# Mutating a nanobody against bacterial thioredoxin

The target is bacterial thioredoxin: MMQAISETDFDEMLHRSEGLVLVDFWADWCGPCSSVGPVLEELAPSYEGQVDFYKVDADKNQQLMRAFGVKSIPTVLLLKPREGGADVVGQLVGSSPMPTYRALIERALNPPPTLMQRFLGLFGSRS

The starting nanobody, numbered sequentially along its chain, is: EVQLLESGGGLVQAGDSLRLSCAASGRTSSLLTMGWFRQAPGKEREFVAAINLIIGFTYYADSVKGRFTISRDNAKNTVYLQMNSLKPEDTAIYYCAASREGPITNSLSESDADYWGQGTQVTVSS

Every structure and outcome here reflects how a computational model sees the interface, and none comes from an experiment.

## CDR3 and CDR2 at the target surface

Problem: Binder N106, in CDR3, grazes target A86, D87 and V88. What does N106A do?

Solution: It is predicted to be neutral, so the starting design remains the reference, the best design so far. Alanine makes no lasting contact, which suggests that the asparagine contributes little here.

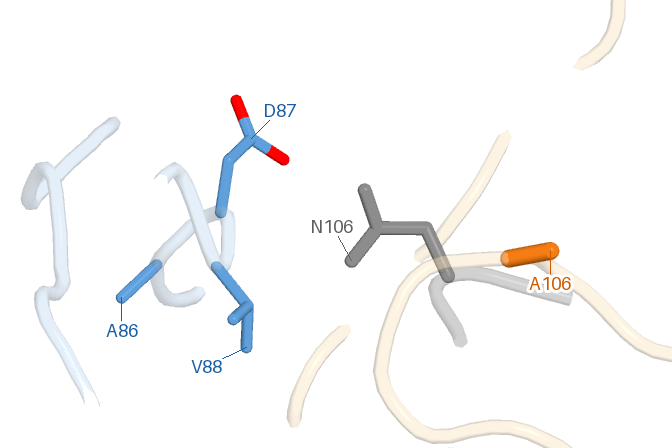
N106A beside target A86, D87 and V88, with the old side chain gray, the new one orange and target residues blue. Here and below, any dashes link polar atoms that lie close in one sampled model; the discussion ignores those that don't recur across predictions.

Problem: Binder E101 lightly touches target K71, as binder N106 does target A86 to V88. What happens with E101S and N106I together?

Solution: Predicted affinity falls sharply, and the nanobody cannot be placed reliably. Losing a negative charge near a lysine may matter, but this step cannot separate the two mutations.

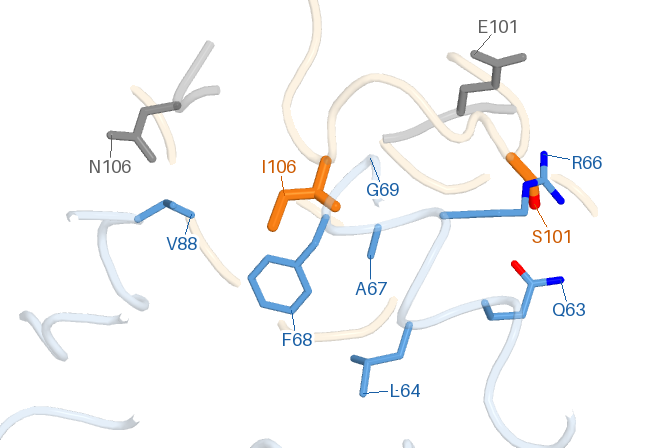
E101S and N106I laid onto the earlier design's pose, with target residues including R66, A67, F68 and V88.

Problem: Binder N52, in CDR2, just reaches target A67. How does the much larger side chain of N52W fare?

Solution: It comes out level in the prediction and is not kept. Tryptophan rests against target A67 and F68, while new hydrogen bonds join the binder's S29 backbone to target R66 and binder Y59 to the target's A86 backbone. Extra contacts evidently need not raise predicted affinity.

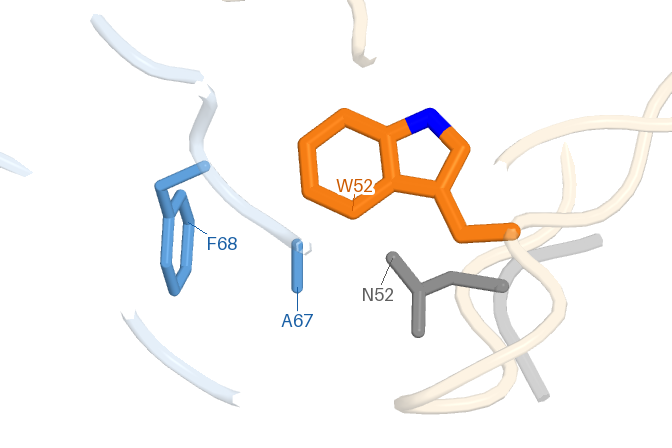
N52W with target A67 and F68.

Problem: Binder F57 nestles against target L14, F68, G85 and A86. What follows from F57I?

Solution: Predicted affinity is far lower, and no dependable binding arrangement emerges. Isoleucine is also hydrophobic, so this patch probably needs the reach and flat face of the ring.

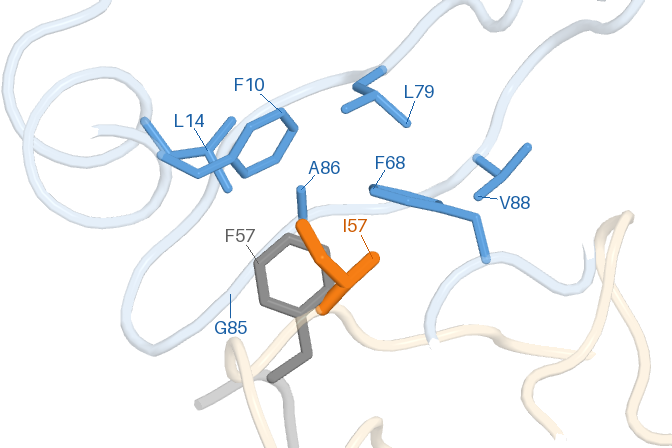
F57I among target residues including L14, F68, G85 and A86.

Problem: Binder Y59 brushes target R82, and binder I104 lies against target F68, G69 and Q91. What is the effect of Y59H with I104V?

Solution: The pair is predicted to be harmless, and the reference stands. Histidine still brushes target R82, while the shorter valine only skims target F68, V88 and Q91. Looser packing here appears tolerable.

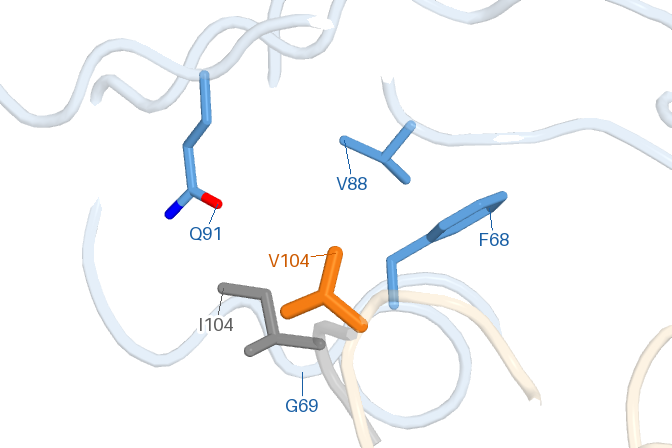
I104V with target F68, G69, V88 and Q91.

Problem: Binder I54 sits against Q63 and A67 on a target helix. Where does I54K leave the design?

Solution: It comes out far behind in the prediction, without a reliable placement. A likely reason is that lysine brings a charge to a spot suited to nonpolar packing, close to the target's positive R66.

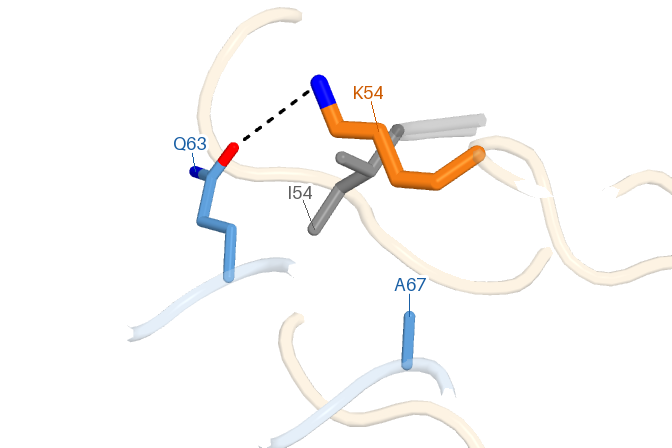
I54K with target Q63 and A67.

Problem: Binder N52 still makes only glancing contact with target A67. What about N52I?

Solution: Predicted affinity falls. Isoleucine holds no consistent contact with the target, and its branching near the backbone may fit poorly. Size or lost polarity alone is an unlikely cause, since tryptophan is tolerated.

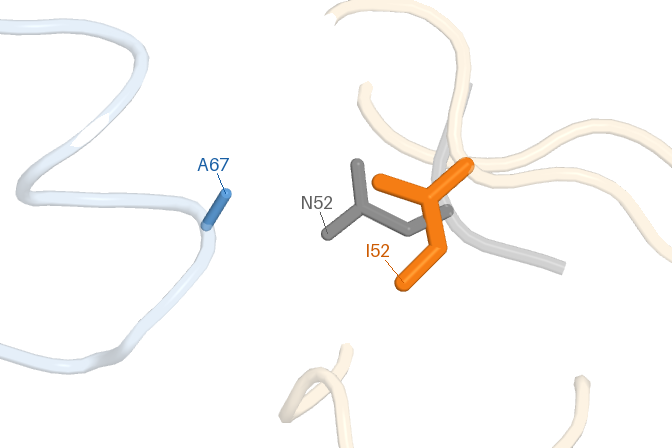
N52I with target A67.

## CDR1 and its neighbouring loops

Problem: Binder T33, in CDR1, has no persistent contact with the target. Does T33I matter?

Solution: Predicted affinity rises, and this variant becomes the reference. Isoleucine has no persistent target contact either, so direct contacts do not explain the gain. It may help position the loops: in the new reference, binder N52 and N106 form hydrogen bonds to the target backbone.

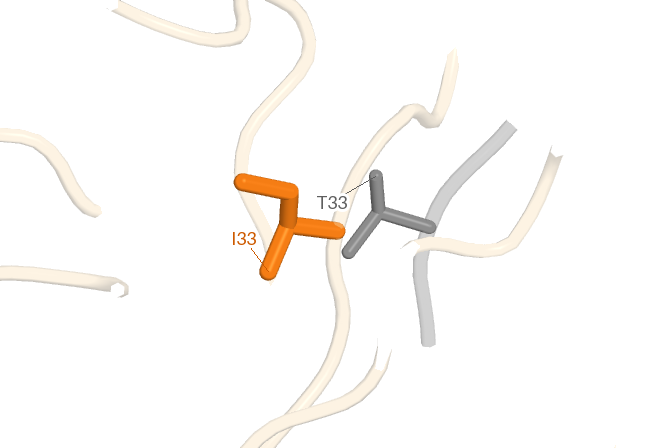
T33I, with no target residue close enough to be drawn.

Problem: Binder F57 covers target L14, F68, G85 and A86, and binder Y59 now leans on target R82. How do F57S and Y59S fare together?

Solution: They are predicted to be strongly deleterious, leaving the nanobody's position uncertain. Small polar serines presumably cannot replace the aromatic surfaces. This agrees with F57I, although the share due to Y59S is unknown.

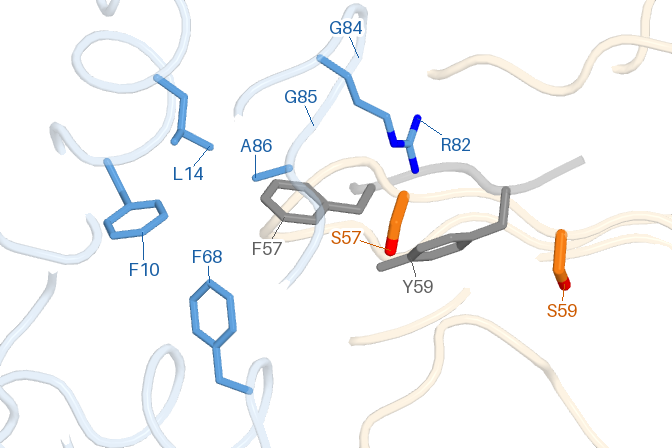
F57S and Y59S with target residues including L14, F68, R82 and A86.

Problem: Binder N106 now rests on target D87 and hydrogen-bonds to the backbone of target V88. What does N106K bring?

Solution: Predicted affinity is lower. Lysine finds no stable contact, despite the acidic D87 nearby. The binder also loses the hydrogen bonds from its L31 backbone to target R66 and from its N52 to the target's A67 backbone, along with its L32 contact with A67. Binder I104 and T105 gain contacts with target A67 and V88, respectively. The cost may come from this wider rearrangement.

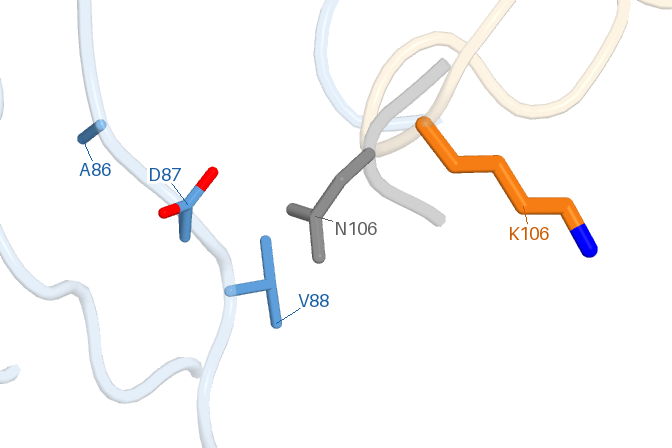
N106K with target A86, D87 and V88.

Problem: Binder L32 lies against target A67. What happens when L32V shortens it?

Solution: The mutation is predicted to be beneficial and joins T33I in the reference. Valine lies against target R66 instead. The binder's L31 backbone loses its hydrogen bond to R66, and binder I104 loses its packing with target V88. The smaller side chain may let CDR1 sit more comfortably along the helix.

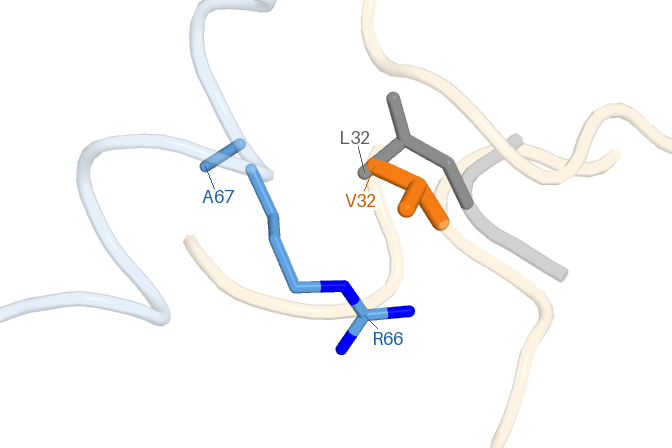
L32V with target R66 and A67.

## Around the target's helix and strand

Problem: Binder G102, in CDR3, skims target R66, A67, F68 and G69. How does G102D compare?

Solution: It comes out behind in the prediction. Aspartate only grazes target A67, though binder I104 regains its contact with target V88. A carboxylate without a partner is probably costly beside the target's nonpolar A67 and F68.

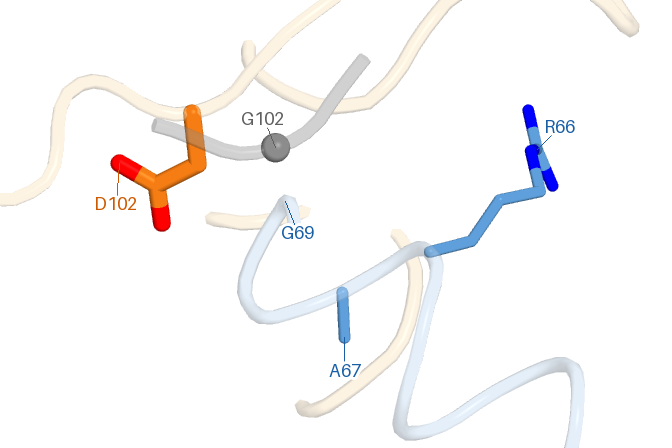
G102D with target R66, A67 and G69.

Problem: Binder N106 still contacts target D87 and hydrogen-bonds to the target's V88 backbone. What is the result of N106L?

Solution: Predicted affinity holds about steady, and asparagine stays. Leucine keeps neither contact, so, as with alanine, the asparagine seems dispensable. The harm from lysine therefore probably goes beyond losing these contacts.

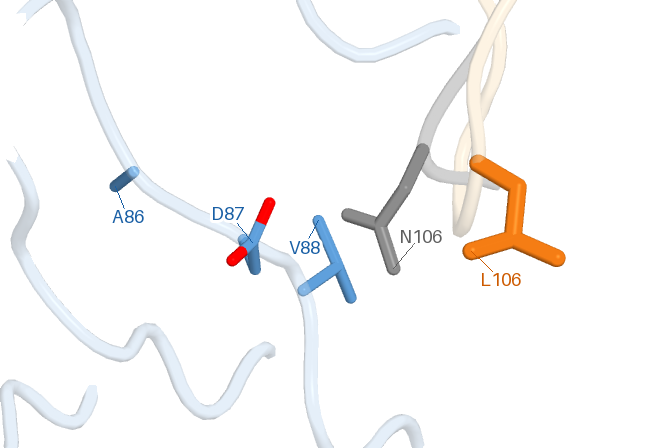
N106L with target A86, D87 and V88.

Problem: In this reference, binder N52 hydrogen-bonds to the backbone of target A67. What does N52Y change?

Solution: Predicted affinity falls steeply. Tyrosine presses against target A67 without the hydrogen bond, and binder V32 also gains contact with A67. Binder I54 exchanges target R66 and A67 for E7, while binder I55 exchanges target A67 for F10. CDR2 appears to slip from its seat on the helix.

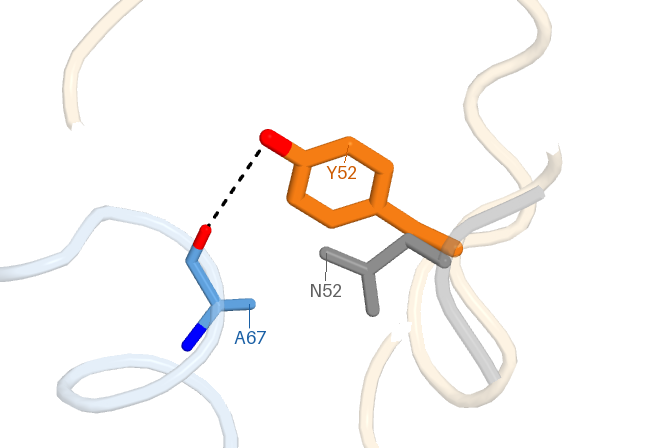
N52Y with target A67.

Problem: Binder S30, in CDR1, hydrogen-bonds through its backbone to target R66. How does S30Y fare?

Solution: It is predicted to be neutral and is not carried forward. Tyrosine makes the same bond, presumably because a backbone interaction depends little on the side chain.

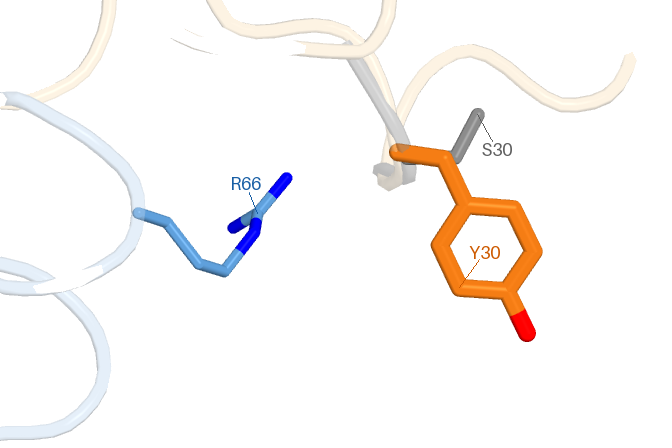
S30Y with target R66.

Problem: Binder N52 has its hydrogen bond to the target's A67 backbone. What happens with the compact side chain of N52V?

Solution: The mutation is predicted to be very harmful. Valine hardly reaches target A67, and binder V32, I54 and I55 change partners just as with tyrosine. The same shift from such different side chains points to the lost hydrogen bond. The neutral N52W fits this reading, since it comes from a reference without that bond.

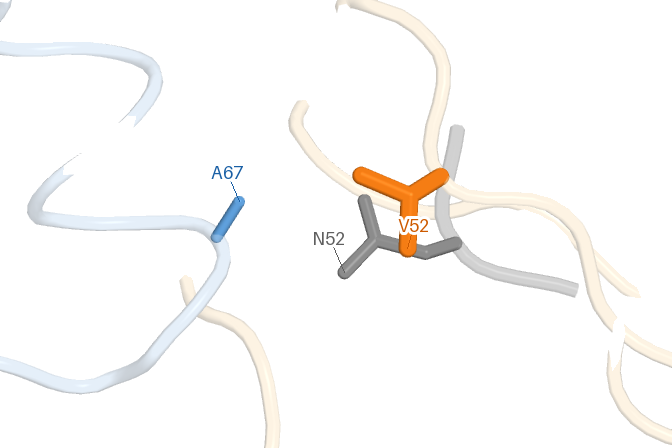
N52V with target A67.

Problem: Binder G102 lightly touches target R66 to G69, and binder P103 brushes target A67 and F68. What do G102I and P103G do together?

Solution: The pair comes out ahead in the prediction and enters the reference. Isoleucine packs against target F68, which the new glycine only brushes. Replacing proline with glycine may free the loop to make this hydrophobic contact, but neither mutation is tested alone.

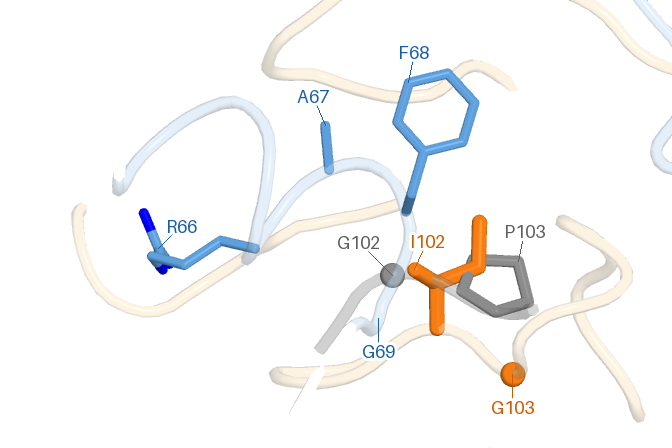
G102I and P103G with target R66, A67, F68 and G69.

Problem: With CDR3 altered, the backbone of binder S30 still hydrogen-bonds to target R66. What does S30Y do in this setting?

Solution: Predicted affinity is essentially unchanged, and serine stays. The bond persists with tyrosine, again suggesting that the backbone does the work.

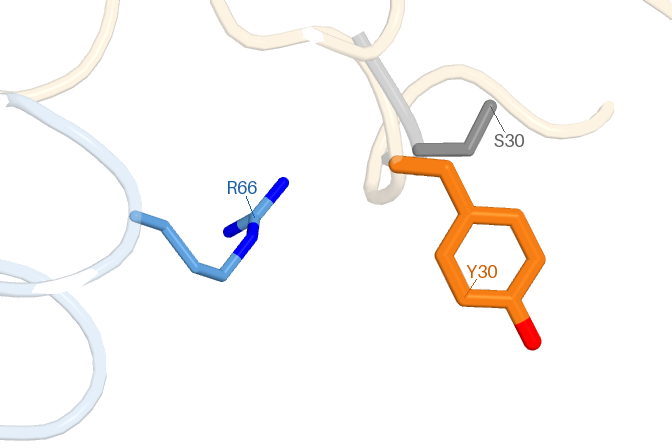
S30Y with target R66.

## The whole interface

The best design carries L32V, T33I, G102I and P103G. Its interface is confidently modelled, and its predicted affinity is far higher than that of the starting nanobody.

Its sequence is: EVQLLESGGGLVQAGDSLRLSCAASGRTSSLVIMGWFRQAPGKEREFVAAINLIIGFTYYADSVKGRFTISRDNAKNTVYLQMNSLKPEDTAIYYCAASREIGITNSLSESDADYWGQGTQVTVSS

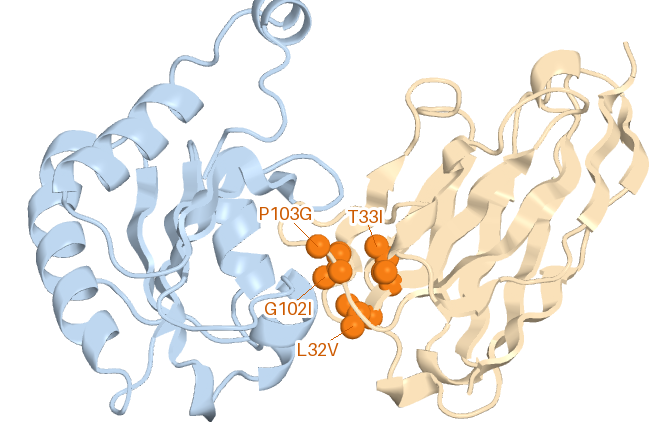
The final complex, with the target pale blue, the binder pale orange and the side chains that differ from the start as orange spheres.

What does this thioredoxin want from a binder? The predictions favor hydrophobic cover over target A67, F68 and their neighbours, supplied largely by CDR2. They favor an aromatic ring at binder position 57, against target L14, F68, G85 and A86, and a nonpolar side chain at binder position 54, against the helix. Binder I55 also covers target A67 and F68, though no step tests it. At binder position 52, they favor asparagine and its hydrogen bond to the target's A67 backbone.

In the binder's other loops, the predictions favor the compact V32 against target R66, I33 despite its lack of steady target contact, and I102 paired with G103 beside target F68.

Polar contacts surround this modelled core. The backbones of binder S29 and S30 bond to target R66, the backbone of binder T58 bonds to target R82 and G84, and binder E101 forms a salt bridge with target K71. Binder I104 and N106 rest on target Q91 and V88, respectively, and like binder positions 30 and 59 they tolerate some substitution without predicted gain.

The predictions argue against giving the binder lysine at 54 or 106, aspartate at 102, or isoleucine, valine or tyrosine at 52. They also disfavor combining E101S with N106I, and removing the ring of F57.